Interviewer: The target is an RloB domain-containing protein from the Patescibacteria group, possibly just one domain of it, with this sequence: MKQRSINPRIYIYCNGEIAEPTYFKEFKDHLRSRTITISYNRFKGDSPWNLIKKVVAEKNALTSRSRFVDEDGDQCWCVFDVDEYWNQNPTKLKAALKLAKDNNVYLAWSNECFELWYLLHFQNLQTEIPRNHYHTKLKTHFRHLGSKAYAKNCSVFGQILEKQPVAIKNARQIYQANKVEKNPSTTVFKLVEEINKYFG
The starting binder, a minibinder of 86 residues, has this one: ESAARRRNRRRIEQAPENMKNMSSSEMFDYFMRLMKEIDAEAAGSSSSSSSDSEELEDEAVEIFMNAMKENGVNPWEVFDELLDRQ

Computed backbone of the complex, before any changes:
């Protein structure tokens, strides 16, 4: 059988408006991909349930316009931080995971926040730390790289790209399937692996 | 109050009786359907507020959690099992 498939369209929908879309935009630009799309304007600030609802509706619209074809391997990914939503309504968060699974929407969560993905490039992390410690630890690591001061809105992707294999390893070591409540944990590495698989 | 919200209110009011005698798996499937129906009804409304459906969704969550508690079941274990199924 023919083996060469076209590169899939990967649609990335971000609940955050700064770090996540900037990181994936830089990733897309690095790979010079024309089929990766990052969206956050209509999705920022949403709860996971609302984010996934909007993404399912968008996927259906893309499908009706032939801009999403399951058989071509096209993918939709939701990127969000878990911390706030597990504490507020854990049942609704688990329902959101089920909604995503039922509609073949993939999830790139980070518990407690997206900066965990950055931190795993520099170190393993197996126990929960306070949210404000992520920023402090990242400032130290970026200073050791010889970088300017780390800030949430800074350009990150290129500075840590060479450490990405280590980050994937560290993220996989703390990952447990469907355990969105586990802190620390992240599934961002799965999205990164998919991007690398087709565009890397 | 819109017709969509009145229909959703009725769905929510009937849910405790409808879940009586269900297994935990049946209650979970019913709950997921209820959540989808609430959202579908709101999407068809000319009213623009998504916070209306969030309030009703949160009520559905509370009803589901109470039904699970009455049966001595940890709903997160049920979710984990059902998320692993495929």
């Amino acid at each position: 059988m023919k083996q060469r498939s076209i590169n899939p369209r990967i649609y990335i929908y971000c609940n955050g408006e700064i770090a996540e879309p900037t990181y994936f935009k830089e990733f897309k630009d690095h790979l010079r991909s024309r089929t990766i799309t990052i969206s956050y304007n209509r999705f920022k600030g949403d709860s996971p349930w609302n984010l996934i609802k909007k993404v399912v509706a968008e996927k259906n619209a893309l499908t009706s316009r032939s801009r999403f074809v399951d058989e071509d391997g096209d993918q939709c990914w939701c990127v969000f931080d878990v911390d706030e939503y597990w504490n507020q309504n854990p049942t609704k968060l688990k329902a959101a995971l089920k909604l995503a699974k039922d509609n073949n929407v993939y999830l790139a969560w980070s518990n407690e926040c997206f900066e965990l993905w950055y931190l795993l490039h520099f170190q393993n992390l197996q126990t929960e730390i306070p949210r404000n410690h992520y920023h402090t630890k990242l400032k130290t690591h970026f200073r050791h790289l010889g970088s300017k001061a780390y800030a949430k809105n800074c350009s990150v992707f290129g500075q840590i790209l060479e450490k990405q294999p280590v980050a994937i390893k560290n993220a996989r070591q703390i990952y447990q399937a469907n355990k969105v409540e586990k802190n620390p944990s992240t599934t961002v590495f799965k999205l990164v692996e998919e991007i690398n698989k087709y565009f890397g | 109050e819109s017709a969509a919200r009145r229909r959703n209110r009725r769905r929510i009011e009937q849910a405790p009786e409808n879940m009586k005698n269900m297994s935990s798996s049946e209650m979970f499937d019913y709950f997921m359907r209820l959540m989808k129906e609430i959202d579908a009804e709101a999407a068809g409304s000319s009213s623009s507020s998504s916070s209306d459906s969030e309030e009703l969704e949160d009520e559905a969550v509370e009803i589901f959690m109470n039904a699970m508690k009455e049966n001595g079941v940890n709903p997160w274990e049920v979710f984990d099992e059902l998320l692993d199924r495929q």
Every structure and every outcome discussed here is computed from modeled complexes of target and binder, not measured, so whether any design really binds is unknown. Briefly: Ser53Thr, on the binder's helix 3, and binding?

Designer: No real effect is predicted, so the start remains the best design so far. Ser53 only grazes the target's Lys53, and Thr53 makes no steady contact at all. Elsewhere, the binder's Met32 loses its packing on the target's Trp49. The change at position 53 is small and at the edge of the contacts, which probably explains why so little happens.

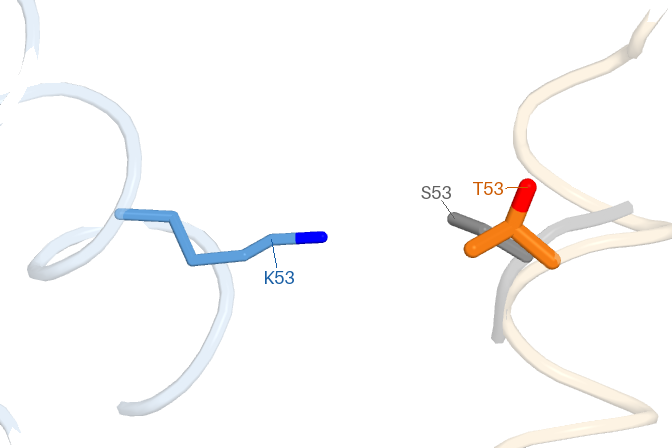
Ser53Thr beside the target's Lys53, with the old side chain in gray, the new one in orange and the target's residues in blue. The close-ups each come from a single predicted structure, whose polar contacts are dashed; the description keeps to bonds found in a majority of the models.

Interviewer: What would you expect if Phe28Asp, on helix 2, were applied to the binder and then tested against the target?

Designer: Expect much weaker binding, according to the prediction; the mutation is dropped. Phe28 rests its ring against the target's Lys98. With Asp28 the model no longer settles on a reliable complex, so there are no new contacts to read. The likely problem is a small, charged side chain where a large greasy one had been.

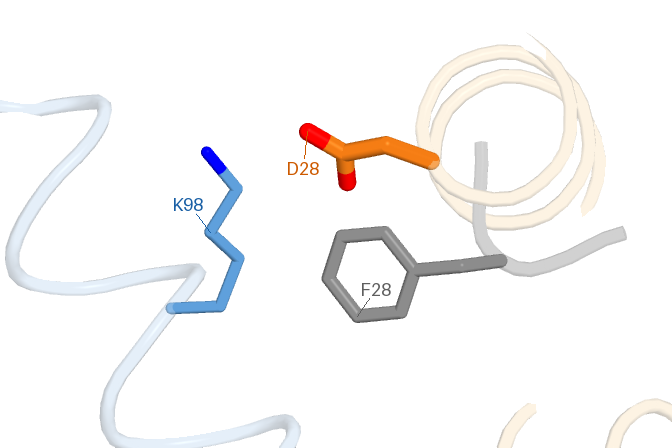
Phe28Asp laid onto the earlier design's pose, near the target's Lys98.

Interviewer: Would the Trp76Leu variant, changed on helix 4, be a stronger or a weaker candidate for binding the target?

Designer: Stronger, by prediction, and it becomes the best design so far. Trp76 packs on the target's Trp86 and Pro90. Leu76 keeps both and also reaches Thr91 and Lys94. Nearby, the binder's Leu83 gains a backbone hydrogen bond to Asn178, while Phe31 gives up its packing on Thr91. A smaller greasy side chain seems to fit this spot better than the bulky indole.

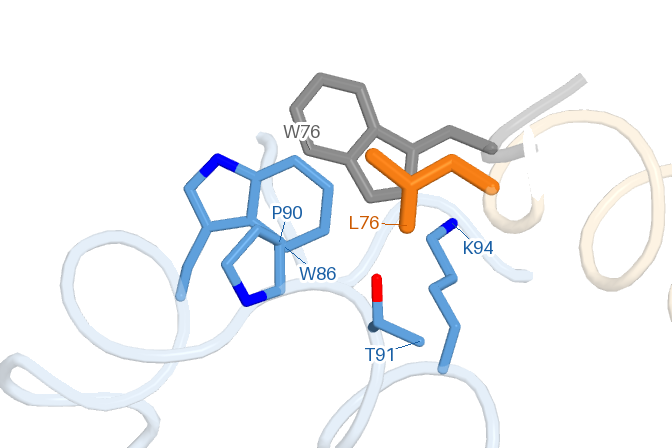
Trp76Leu among the target's Trp86, Pro90, Thr91 and Lys94.

Interviewer: Back to position 28. Briefly: Phe28Glu and binding?

Designer: Predicted to impair it badly, so Trp76Leu remains the best design so far. In that design Phe28 packs on the target's Ala95 as well as Lys98. Glu28, like Asp28, leaves the model without a trustworthy complex. An acid might be expected to pair with Lys98, yet two acids of different length both fail here, which suggests that the greasy ring matters more than a possible charge pair.

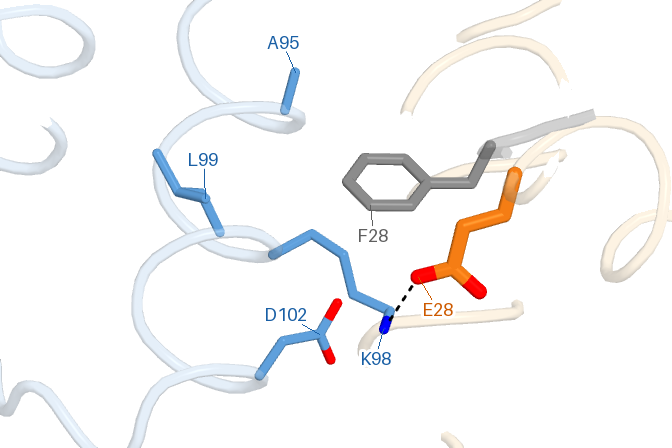
Phe28Glu near the target's Ala95, Lys98, Leu99 and Asp102.

Interviewer: What would you expect if Leu76His were applied to the binder and then tested against the target?

Designer: Expect weaker binding, on the model's evidence, and Leu76 is kept. His76 still packs on the target's Trp86 and Pro90, and it gains a hydrogen bond to Thr91. What it loses is the packing on Thr91 and Lys94. The one polar contact apparently doesn't make up for the greasy surface given away.

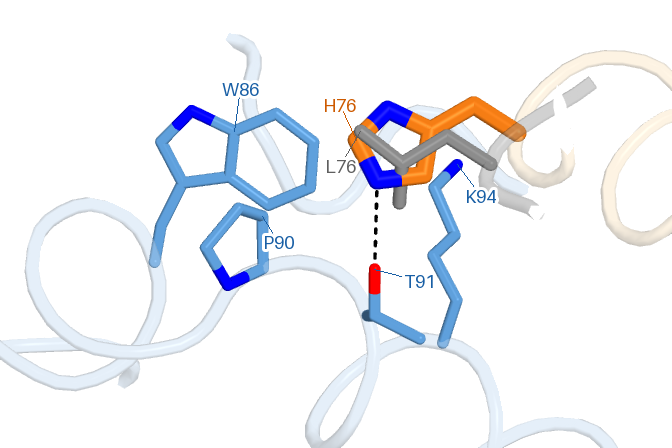
Leu76His beside the target's Trp86, Pro90, Thr91 and Lys94.

Interviewer: Would the Glu54Tyr variant, changed on helix 3, be a stronger or a weaker candidate for binding the target?

Designer: Much weaker, it is predicted, and the mutation goes no further. Glu54 has only marginal contact with the target's Ser47, Asn50 and Lys92. Tyr54 packs on Asn50, so on paper it gains something. It also removes a negative charge from the neighborhood of Lys92, which may hurt, but the contacts don't account for so large a drop.

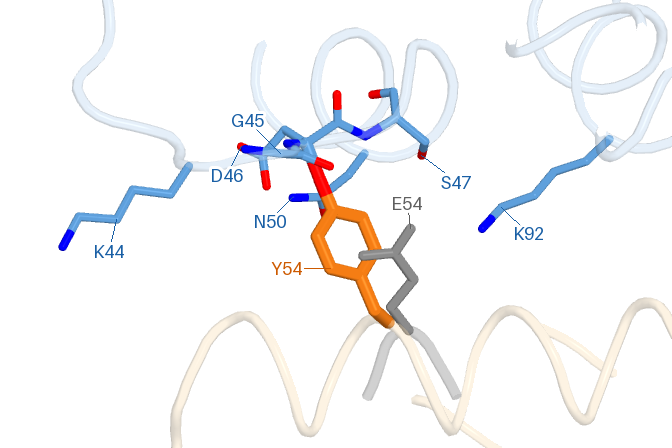
Glu54Tyr near the target's Lys44, Gly45, Asp46, Ser47, Asn50 and Lys92.

Interviewer: Briefly: Asp39Gln, on helix 2, and binding?

Designer: A large loss is predicted, so Asp39 stays. It forms a salt bridge with the target's Lys53; Gln39, which has no charge, only packs against that lysine. Other contacts move too. The binder's Met32 lets go of Trp49 and Phe79 lets go of Thr91, while Glu54 gains a hydrogen bond to Asn50 and Glu57 packs on Trp49. The lost charge pair may contribute, but with so much shifting it can't be singled out.

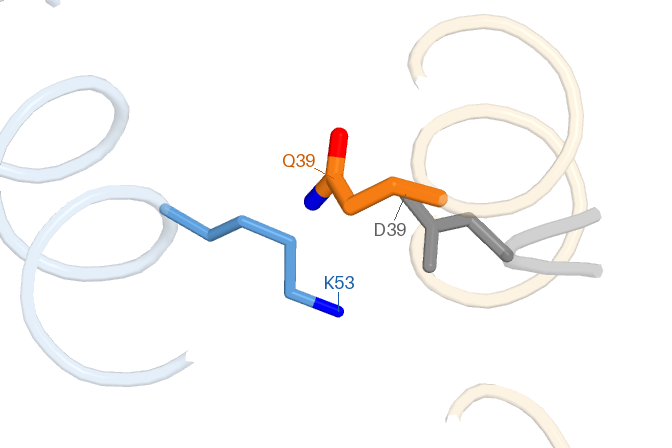
Asp39Gln beside the target's Lys53.

Interviewer: What would you expect if Glu57Asp, on helix 3, were applied to the binder and then tested against the target?

Designer: Expect weaker binding, the prediction says, and Glu57 is retained. Glu57 forms salt bridges with two of the target's lysines, Lys53 and Lys92. Asp57 keeps the one to Lys53 and both hydrogen-bonds to and packs on Trp49, but it loses Lys92. Glu54 meanwhile picks up contacts with Ser47 and Asn50. The charge is the same, so the shorter side chain is the likely reason that only one lysine is still paired.

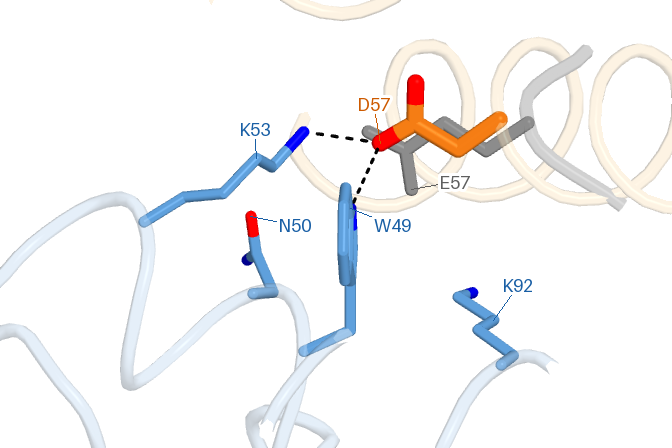
Glu57Asp among the target's Trp49, Asn50, Lys53 and Lys92.

Interviewer: Would the Met35Ser variant, changed on helix 2, be a stronger or a weaker candidate for binding the target?

Designer: Far weaker, as modeled, and Met35 is kept. Met35 packs on the target's Trp49, whereas Ser35 only brushes Trp49 and Lys53. Glu57 also loses its salt bridge with Lys92, though Phe79 gains packing on Lys98. A small polar side chain probably can't replace the greasy cover that methionine gives the tryptophan.

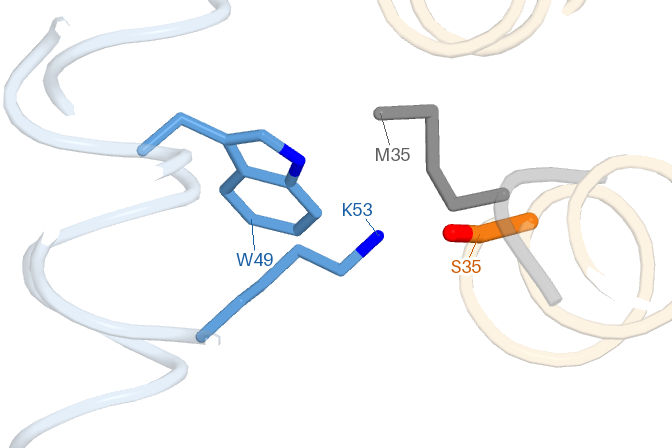
Met35Ser beside the target's Trp49 and Lys53.

Interviewer: Position 76 again. Briefly: Leu76Gln and binding?

Designer: It is predicted to impair it, so Leu76 holds its place. Gln76 keeps just a hydrogen bond to the target's Thr91; the packing on Trp86, Pro90, Thr91 and Lys94 is gone. As with His76, a polar side chain gains one hydrogen bond and gives up greasy contact, and the trade looks unfavorable both times.

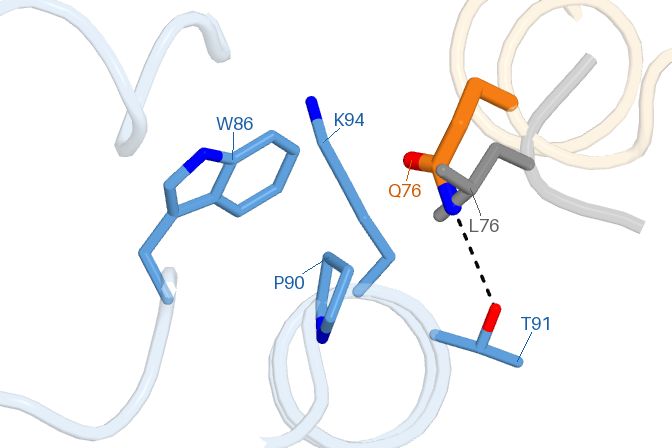
Leu76Gln among the target's Trp86, Pro90, Thr91 and Lys94.

Interviewer: What would you expect if Met65Asp, on helix 3, were applied to the binder and then tested against the target?

Designer: Expect stronger binding, by prediction; this is now the best design so far, carrying Trp76Leu and Met65Asp. Met65 packs on the target's Thr91. Asp65 still packs there and adds a hydrogen bond to the same residue. Phe79 shifts its packing from Thr91 to Lys98. An acid can satisfy the polar group on threonine, which methionine can't, and that may be the source of the gain.

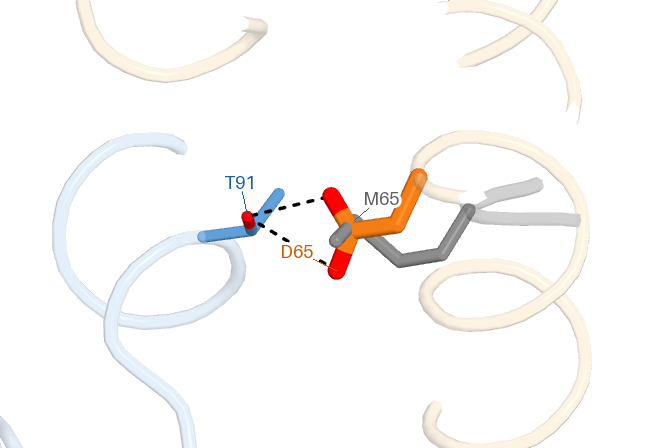
Met65Asp beside the target's Thr91.

Interviewer: Would the Ser50Glu variant, changed on helix 3, be a stronger or a weaker candidate for binding the target?

Designer: Neither; the prediction puts it about level, and it isn't carried forward. Ser50 has no steady contact with the target. Glu50 forms a salt bridge with Lys54, but it also sits close to Asp46, which carries the same negative charge. The attraction and the repulsion may roughly cancel.

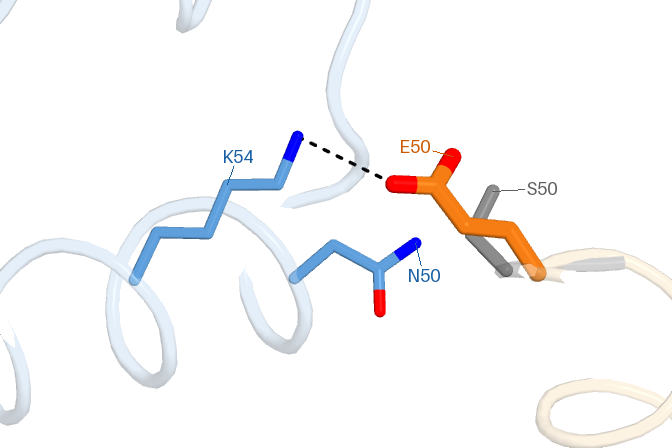
Ser50Glu near the target's Asn50 and Lys54.

Interviewer: Briefly: Pro16Ala, on helix 1, and binding?

Designer: No appreciable effect is predicted, and the best design so far is unchanged. Neither Pro16 nor Ala16 has any steady contact with the target. The position lies away from the interface, which fits the flat result.

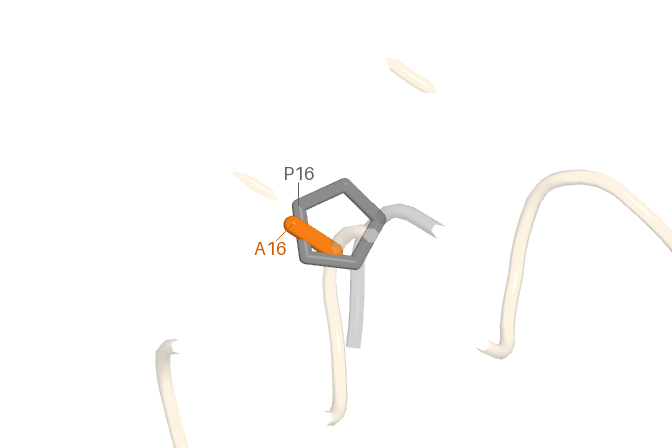
Pro16Ala, with no target residue close enough to be drawn.

Interviewer: What would you expect if Asp80Ile, on helix 4, were applied to the binder and then tested against the target?

Designer: Expect much weaker binding, according to the model, and Asp80 stays. It forms salt bridges with the target's Lys94 and Lys179, at the price of sitting near the like-charged Glu181. Ile80 makes no steady contact at all. The backbone hydrogen bond to Lys101 also passes from Arg85 to Leu82. Ile80 has no charge to offer the two lysines, and that is probably the main cost.

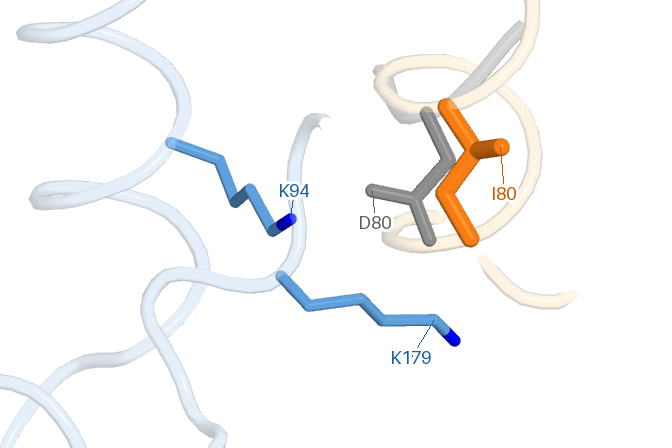
Asp80Ile beside the target's Lys94 and Lys179.

Interviewer: Would the Met32Trp + Ser50Glu variant, changed on helices 2 and 3, be a stronger or a weaker candidate for binding the target?

Designer: Stronger, it is predicted, and the pair joins the best design so far. Met32 packs on the target's Trp49, Ala95 and Lys98; Trp32 keeps all three and adds Leu99. Glu50 again pairs with Lys54 and again sits near Asp46. Around them, Glu57 gains packing on Trp49, Phe79 on Thr91 and Leu82 on Lys98, while Phe31, Asp39 and Leu83 each lose a contact. Ser50Glu alone came out level in this same background, so the larger aromatic surface of Trp32 may do most of the work. Met32Trp hasn't been tried alone, though, so the two could also depend on each other.

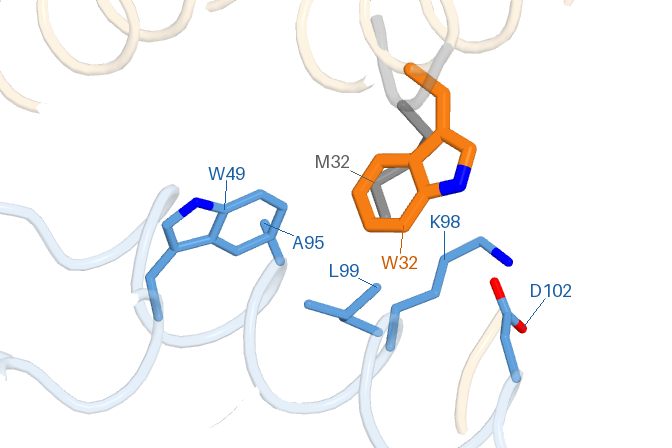
Met32Trp, from the paired variant, near the target's Trp49, Ala95, Lys98, Leu99 and Asp102.

Interviewer: Position 39 once more. Briefly: Asp39Ala and binding?

Designer: Roughly no effect, by prediction, so Asp39 is left in place. Ala39 loses the salt bridge with the target's Lys53 and hardly meets that residue. Glu54 gains a salt bridge with Lys92 just as Glu57 loses its own, which may soften the change. Losing the Lys53 pair is therefore not enough by itself to explain the heavy drop with Gln39, although that round used an earlier design, without Trp32, Glu50 or Asp65.

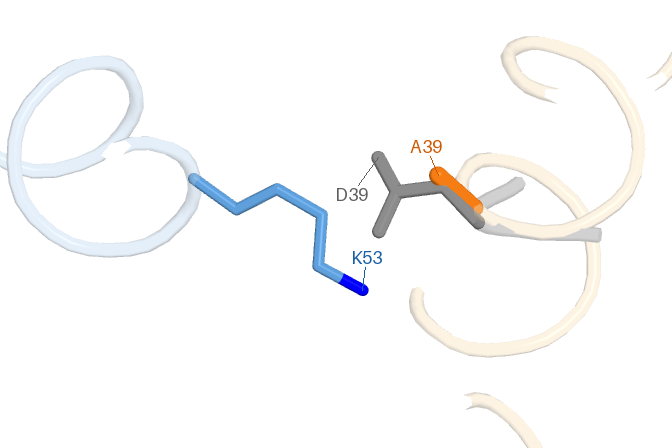
Asp39Ala beside the target's Lys53.

Interviewer: What would you expect if Pro75His, on helix 4, were applied to the binder and then tested against the target?

Designer: Expect weaker binding, the prediction suggests, and Pro75 remains. Pro75 has only slight contact with the target's Thr91, while His75 hydrogen-bonds to it and packs against it. In exchange, the neighboring Leu76 loses its packing on Thr91 and Leu82 loses Lys98. The histidine's gain possibly comes at the expense of better greasy contacts.

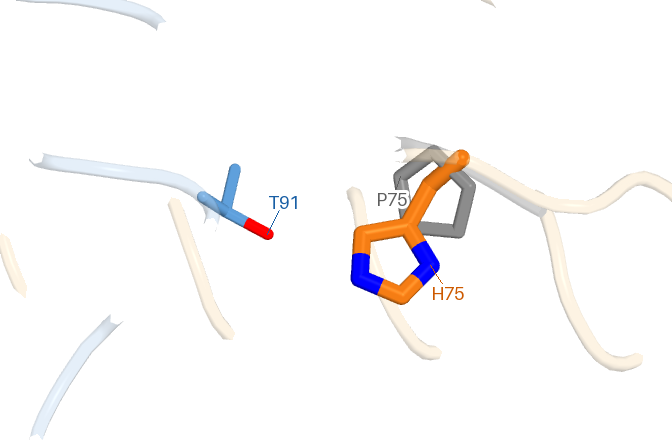
Pro75His beside the target's Thr91.

Interviewer: So which design stands at the end?

Designer: The one with Trp76Leu, Met65Asp, Met32Trp and Ser50Glu, which is predicted to bind far better than the start. Its sequence is: ESAARRRNRRRIEQAPENMKNMSSSEMFDYFWRLMKEIDAEAAGSSSSSESDSEELEDEAVEIFDNAMKENGVNPLEVFDELLDRQ

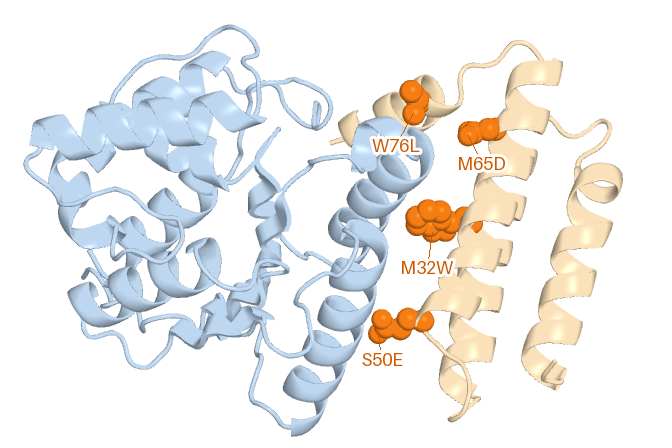
The whole final complex, target in pale blue and binder in pale orange, with the side chains that differ from the start shown as orange spheres.

Interviewer: What does this target want from a binder?

Designer: The predictions favor greasy side chains on helix 2, facing the target's Trp49, Ala95, Lys98 and Leu99. Position 28 wants its phenylalanine and no acid. Position 35 wants methionine rather than serine. Position 32 appears to favor tryptophan, with the caveat that it arrived together with Glu50.

On helix 4, position 76 wants a compact greasy residue against Trp86 and Pro90: leucine is preferred to tryptophan, histidine and glutamine.

Around that patch the target offers lysines, and well-placed acids suit them. Position 80 needs its aspartate rather than isoleucine, for Lys94 and Lys179. Position 57 prefers glutamate to the shorter aspartate, for Lys53 and Lys92. Position 65 favors aspartate over methionine, next to Thr91.

Some positions call for caution. Position 54 does better with glutamate than tyrosine, for reasons the contacts leave unclear. Position 39 tolerates alanine but not glutamine, in different backgrounds. Position 75 is better left as proline. Positions 16 and 53 tolerate the small changes tried, and Glu50 is neutral alone.

What to avoid, then, is an acid in the greasy patch, a lost charge partner for the lysines, or a single new hydrogen bond bought with broad packing.